# Reading a minibinder interface on a Flavobacterium NTF2 family protein

Our target is a nuclear transport factor 2 (NTF2) family protein from Flavobacterium sp., possibly just one domain of it.

Target sequence: MTPSAIEIVKQFYTAFQNGNSQAMKACYNEQALFSDPVFGLLNYTEVSAMWEMLLKRSKGNLSITFDDIIQNNDIVCVTWIAEYSFGKENRRVKNIIRAKIKCKDGKIIEHHDSFDLWKWNRMALGWKGVLLGWTPFMKRKIKAQALQSLNTYLNRT

The binder is a helical minibinder of 80 residues.

Starting sequence: MSEKEKFKEELKEVLEEAAEENPEIQPNVKVMVKGIYIGRKEGDVKAVLKKLSEEEREAYKEGFKKLSGLSDEDLKEIFN

The two are predicted to dock like this:
Amino acid sequence: MTPSAIEIVKQFYTAFQNGNSQAMKACYNEQALFSDPVFGLLNYTEVSAMWEMLLKRSKGNLSITFDDIIQNNDIVCVTWIAEYSFGKENRRVKNIIRAKIKCKDGKIIEHHDSFDLWKWNRMALGWKGVLLGWTPFMKRKIKAQALQSLNTYLNRT
Amino acid sequence: MSEKEKFKEELKEVLEEAAEENPEIQPNVKVMVKGIYIGRKEGDVKAVLKKLSEEEREAYKEGFKKLSGLSDEDLKEIFN
């Protein structure tokens, strides 16, 4: 039984909505590559851990919606939205992400997320995000912090 | 209102919030908005500094330093 690329993508984001990181992980090929503006390039083990970490640390205050699933040849595009409270000040974030996903043998083999990091900084960090968020310095700091968190998480499992 | 004017008005509001939280800091809001707008468009600090007058550059750097609270080393990395 080989699900279509659209069916796999729907399964992935449905699992995400339900907080089911194991079901999300099951959608990936073990040789999958993932990228986004914060973490950069991640392999199967790293991206699976990243989703698990985000879901566990959200403590149920993460809302996922998705729409506009369109397949163009072997690429599936989807727009998804993450809504959550960020940081000690509980700043409300509504991040709009565009995913481009390729599947092979009924599994995700390539997964590229894009979103406006400057807008994310503004929502998550307030006026300091506005002041600093456009700078390469802040982009490097955010990436370094994100990777450090993921590496810490990976070393505890 | 144009996209540019909407963005600048939004920045103005955010910077006024920062000034209220830090009443001892009196940044030149007009210069800060100009610098941030250019920075977002260009993504390059040298382009920002080049497009500001010398007086604006000094005000921008001073406001950036005071509002950010960053060390001199971090500021050197950002502006160099």

The site on the target is largely hydrophobic. Helices supply W118, W127, V130, L131, L132, P136 and F137, along with the positively charged R122 and K128, while W134 and T135 lie in a loop.

All structures and binding effects here are computed, not measured. We compare each mutant with the baseline, the best design up to that point.

## 1. I36A

Would I36A change how the binder holds the target? Yes, it is predicted to bind more strongly.

In binder helix 2, I36 rests against the target's V130 and L131. Alanine only grazes these, along with W118 and W134. Meanwhile the binder's L15 and M32 reach L131 and its V45 reaches T135, although F64 loses L131 and E77 loses F137. Removing a rigid, branched side chain may let its neighbours settle against the target. I36A enters the baseline.

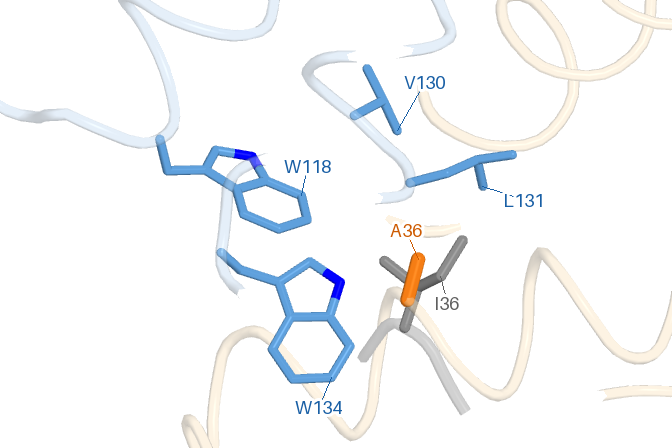
I36A, with the old side chain in gray, the new one in orange, and target residues W118, V130, L131 and W134 in blue. Dashes in these pictures mark polar contacts in a single prediction; only those that persist from model to model count as bonds in the text.

## 2. L67V

Which binds more strongly, L67V or the baseline? Neither; they look equivalent in the prediction.

L67, in binder helix 4, lies against the target's W127 and L131. Valine keeps W127 and trades L131 for K128 and L132. Elsewhere on the binder, V14 replaces L15 at L131, and I25 meets W127. A smaller branched hydrophobe seems to be accommodated, but with no gain, L67 stays.

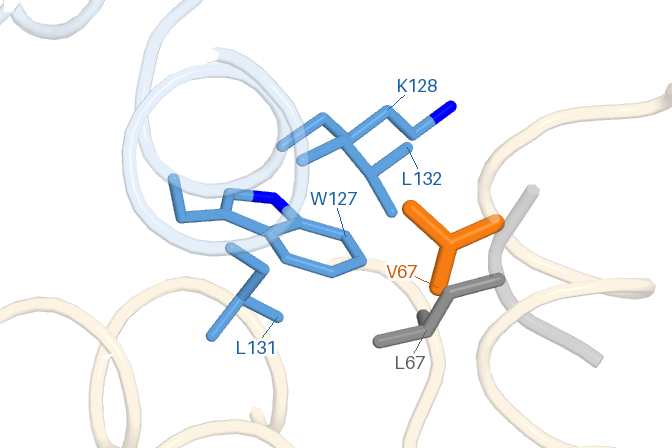
L67V beside target residues W127, K128, L131 and L132.

## 3. L67F

How should we characterise the effect of L67F? It is unfavourable: predicted binding suffers.

Phenylalanine touches the same target residues as leucine, W127 and L131, so the contacts do not explain the loss. Perhaps a broad, flat ring fits this space less well than a compact aliphatic group. We keep leucine.

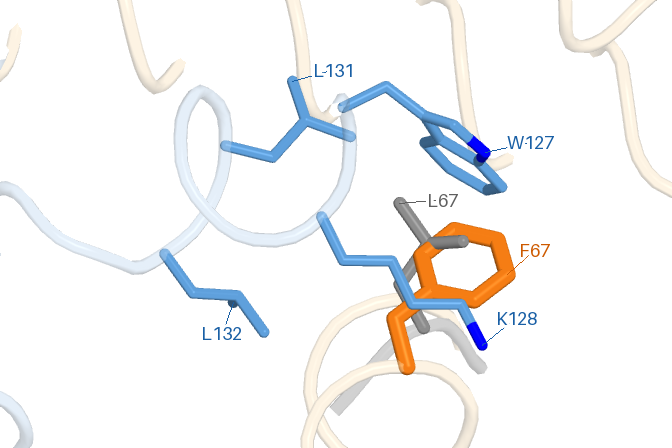
L67F with the target's W127, K128, L131 and L132.

## 4. S53T

Does S53T make any difference to binding? No, essentially none is predicted.

Position 53 sits in a binder loop, and neither serine nor threonine makes lasting contact with the target. Elsewhere, the salt bridge to the target's R122 passes from the binder's E10 to E17, and V14 also meets R122. That exchange appears to be an even one, and the baseline stands.

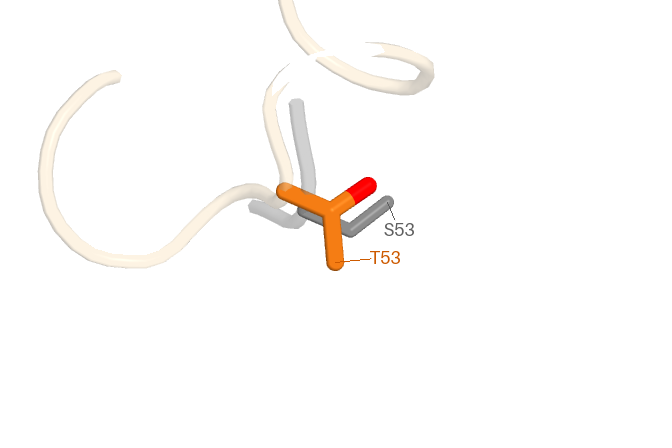
S53T, with no target residue near enough to be drawn.

## 5. L67M

Where does L67M rank against the baseline? The baseline is expected to bind more strongly.

Methionine retains the target's W127 and L131. In binder helix 1, however, L11 loses W118 and L15 loses L131, while V14 gains R122. A long, flexible chain may brace the interface less well than leucine or valine, so being hydrophobic does not seem sufficient here. L67 remains.

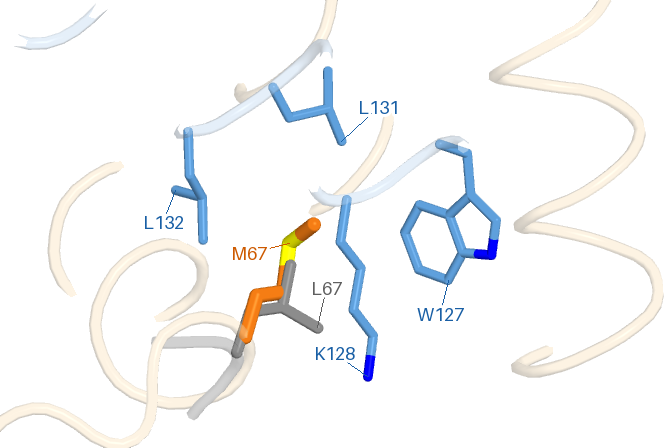
L67M near target residues W127, K128, L131 and L132.

## 6. V14L/G39W

What is the effect of V14L/G39W? Unfavourable, with a drop in computed binding.

In binder helix 1, leucine keeps valine's contacts with the target's W127 and V130 and adds R122 and G126. In helix 2, tryptophan lies against W134 and T135, where glycine only brushed W134. Yet the binder's L15 and M32 lose L131 and V45 loses T135, even as F64 regains L131. The added bulk may displace useful neighbours, though we cannot say which substitution is responsible. Neither is kept.

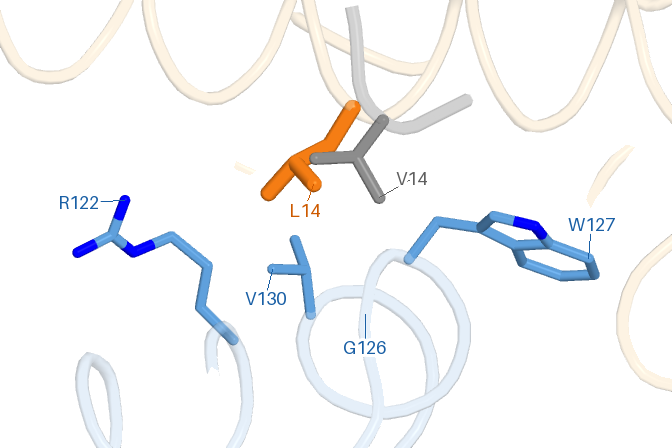
V14L among target residues R122, G126, W127 and V130.

## 7. L67E

Would L67E bind any differently from the baseline? Yes, it is predicted to bind far more weakly.

Leucine's contacts with the target's W127 and L131 give way to a complex that cannot be modelled reliably, so there are no new contacts to read. Burying a carboxylate among nonpolar side chains costs it its surrounding water, a plausible cause. Leucine stays.

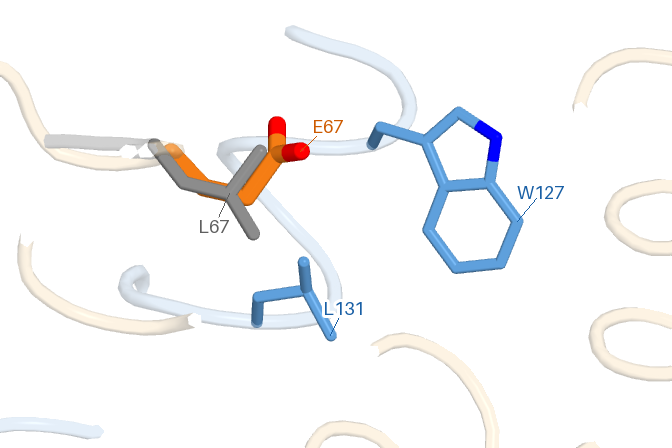
L67E with the target's W127 and L131.

## 8. G35A

Between G35A and the baseline, which holds the target better? The baseline does, according to the prediction.

Glycine and alanine alike only skim the target's W134 from binder helix 2. Further off, the binder's L11 loses W118, L15 loses L131, and R40 loses its salt bridge with D116, while V14 gains L131. Alanine usually stabilises a helix, but even a methyl group may disturb how this one sits. G35 is retained.

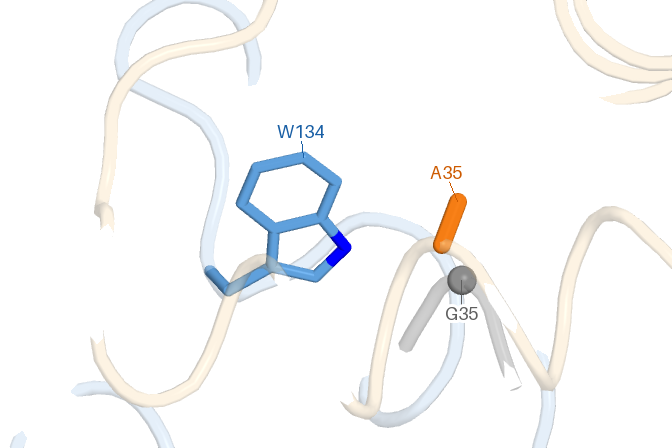
G35A next to target residue W134.

## 9. F7M/A36M

How would you describe the effect of F7M/A36M? It is neutral: modelled binding is essentially unaltered.

In binder helix 1, methionine gives up F7's contact with the target's W118, which E10 picks up. M36 rests against V130 and L131, where alanine touched lightly, but the binder's L15 and M32 leave L131. The salt bridge to R122 moves from E10 to E17. Gains and losses may cancel, and we cannot separate the substitutions. The baseline is unchanged.

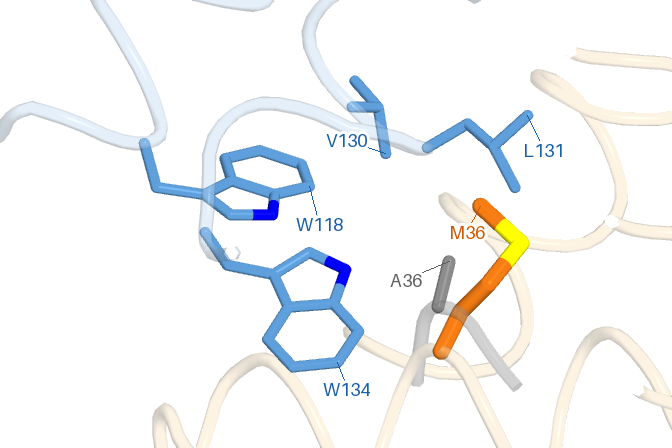
A36M beside target residues W118, V130, L131 and W134.

## 10. A18L/F64W

Does A18L/F64W alter binding? Yes, we get weaker predicted binding.

Both larger side chains keep their target partners: W127 for position 18 in binder helix 1, and L132 and T135 for position 64 in helix 4. Around them, the binder's L11 loses W118, and L15 and L67 lose L131. Crowding by either substitution could account for this, and both are dropped.

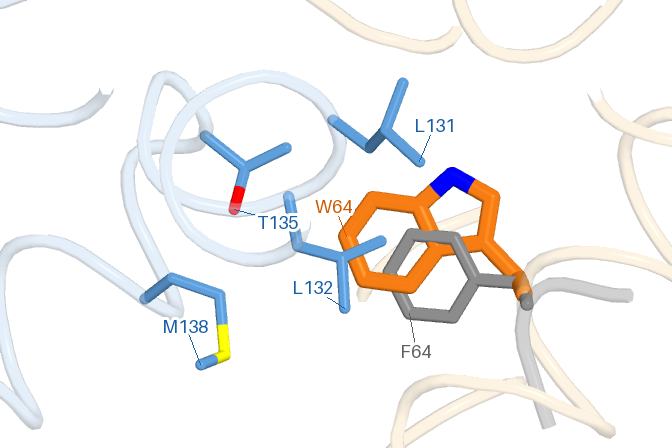
F64W with the target's L131, L132, T135 and M138.

## 11. V33L

Which ranks higher for binding, V33L or the baseline? The mutant appears stronger in the prediction.

V33, in binder helix 2, has no consistent target partner, whereas the longer leucine reaches L131. The binder's I25 also gains W127, A36 settles against W118, and L67 meets K128, while F7 and L11 leave W118 and L15 leaves L131. Leucine probably fills a hydrophobic gap that valine cannot span, and it suits a helix better too. V33L joins I36A in the baseline.

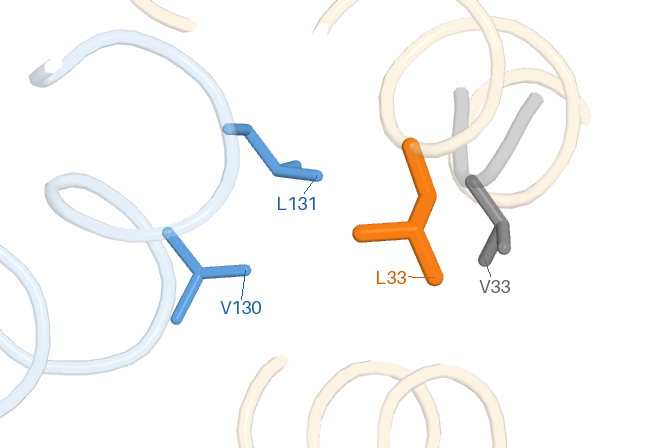
V33L near target residues V130 and L131.

## 12. K6E/Y60F

What effect does K6E/Y60F have? A favourable one: predicted binding improves.

In binder helix 1, K6 makes no lasting target contact, and glutamate just brushes W118. In helix 4, phenylalanine lies against W134, which tyrosine only grazed, and the binder's A36 closes on W134 too. Losing the hydroxyl may let the ring nestle into nonpolar surroundings, while a negative charge may suit the region near the target's R122. Neither substitution is tested alone, and both are carried forward.

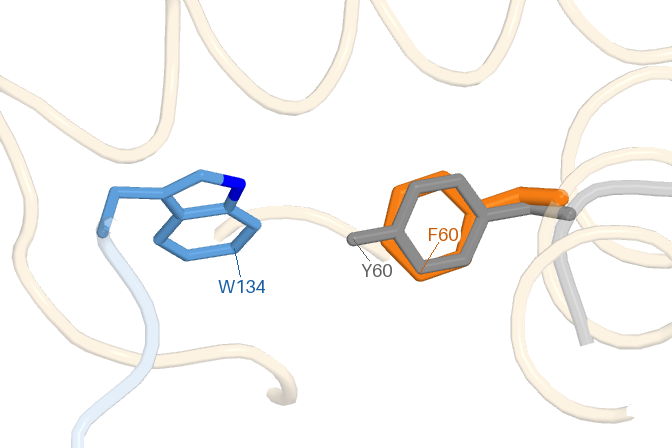
Y60F beside the target's W134.

## 13. F64W

Would F64W alone bind differently from this baseline? Yes, more weakly, by the prediction.

Tryptophan touches the target's L132 and T135 just as phenylalanine does, so the contacts offer no explanation. The larger ring may simply fit less well. This suggests that F64W contributes to the loss with A18L/F64W, although the baseline has changed. We keep F64.

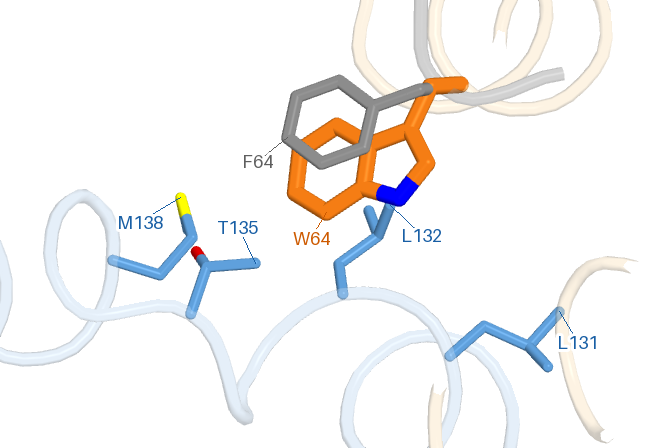
F64W alongside target residues L131, L132, T135 and M138.

## 14. E10Q

How does E10Q rank against the baseline? The baseline has the stronger computed binding.

E10, in binder helix 1, forms a salt bridge with the target's R122 and leans on V130. Glutamine is similar in shape but uncharged, and hardly reaches either. The binder's E13 and E17 also lose their bridges to R122, and a new one from E6 apparently fails to compensate. E10 may organise this acidic cluster, and it stays.

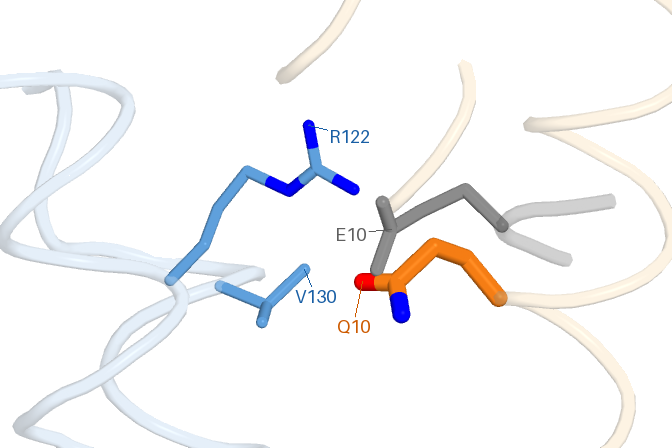
E10Q with the target's R122 and V130.

## 15. S68A

How should we characterise S68A? As strongly unfavourable: predicted binding falls sharply.

S68, in binder helix 4, makes only glancing contact with the target's L132. Alanine loses that, while the binder's E77 gains a salt bridge to R140. Such small changes do not explain so large a loss. The serine hydroxyl might support the binder's own structure, but that is conjecture. S68 is retained.

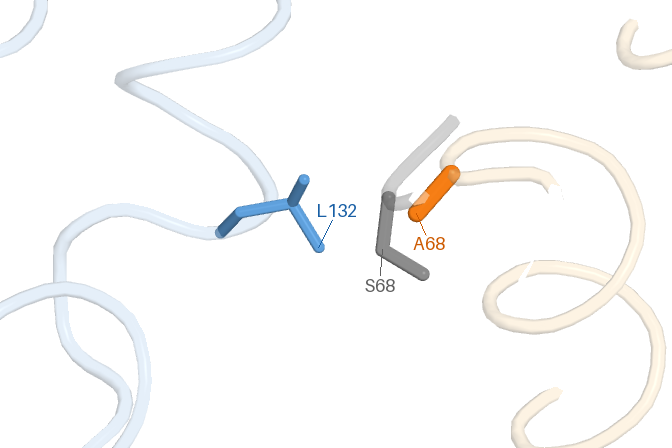
S68A near target residue L132.

## 16. I25F

Does I25F leave binding any different? Yes, it is expected to be far weaker.

Isoleucine and phenylalanine both meet the target's W127 from binder helix 2, so again the contacts give no reason. An aromatic pairing sounds attractive, but the ring may be the wrong shape for the space beside this tryptophan. I25 stays.

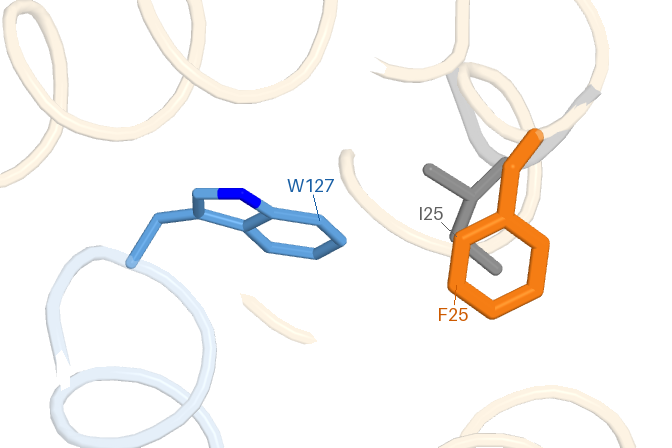
I25F next to the target's W127.

## 17. D44Y

Which binds more strongly, D44Y or the baseline? The baseline, by a wide predicted margin.

D44 sits in the binder loop just before helix 3, in slight contact with the target's W134. With tyrosine, no dependable bound arrangement emerges. Aspartate often caps the start of a helix, so replacing it might unsettle helix 3, whose V45 and V48 meet W134. We keep D44.

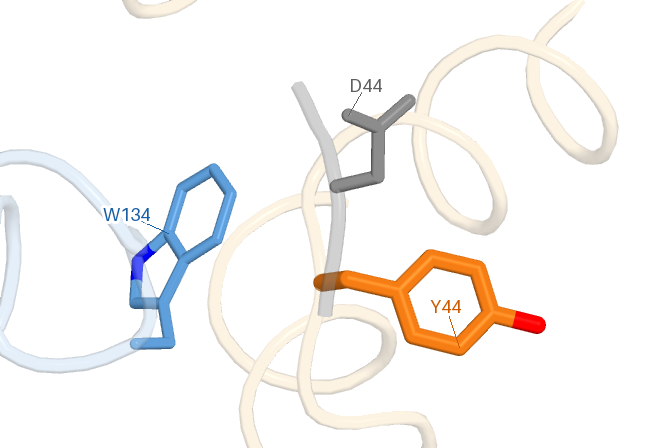
D44Y with target residue W134.

## 18. E6D/Y37W

What is the effect of E6D/Y37W? It is unfavourable: modelled binding weakens.

The shorter aspartate loses E6's light touch on the target's W118. In binder helix 2, tryptophan only skims W118, which Y37 lies firmly against. The binder's N22 and I25 lose W127, and E10 shifts from V130 toward R122, while V29 gains L131. Looser packing at these target tryptophans may be the cause, but we cannot assign it to either substitution. Neither is kept.

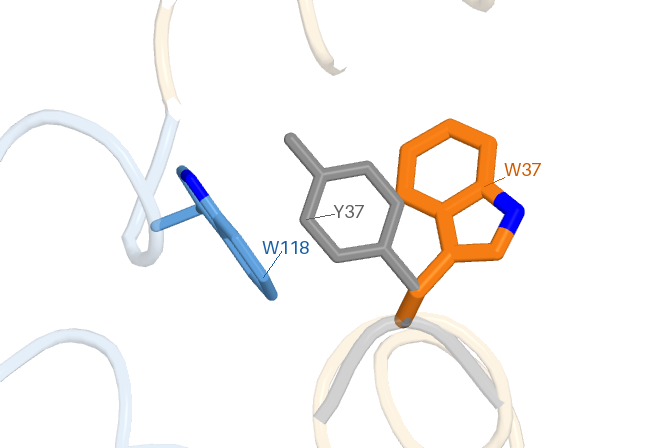
Y37W beside the target's W118.

## The best design and what this target wants

The best design carries K6E/V33L/I36A/Y60F. It is predicted to bind far better than the start, and its interface is modelled with confidence.

Final sequence: MSEKEEFKEELKEVLEEAAEENPEIQPNVKVMLKGAYIGRKEGDVKAVLKKLSEEEREAFKEGFKKLSGLSDEDLKEIFN

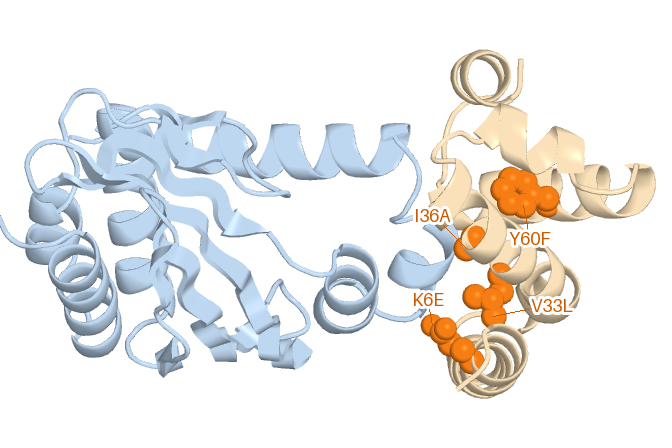
The whole final complex, with the target in pale blue, the binder in pale orange, and side chains that differ from the start as orange spheres.

The predictions favour closely fitted hydrophobic side chains around the target's tryptophans and leucines. The binder's V14, A18, I25 and L67 surround W127, with E21 adding a hydrogen bond to it and a salt bridge to K128. V14, M32, L33 and L67 cover L131. A36, Y37 and R40 meet W118, while A36, V45, V48 and F60 enclose W134. F64 lies against L132 and T135, and L70 and I78 reach F137. At the polar edge, the binder's E10, E13 and E17 pair with the target's R122.

Position by position, the predictions favour leucine at 33, alanine over isoleucine at 36, leucine or valine at 67, and a negative charge at 10. Phenylalanine at 60 and glutamate at 6 are supported as a pair. G35, D44 and S68 are best left alone, however little they seem to touch.

They disfavour a charge or a long, flexible chain at 67, and bulkier aromatic side chains at 25, 44, 64 and 67. Added size is predicted to help at 33, where the original side chain falls short of the target, but seldom where the contact is already made.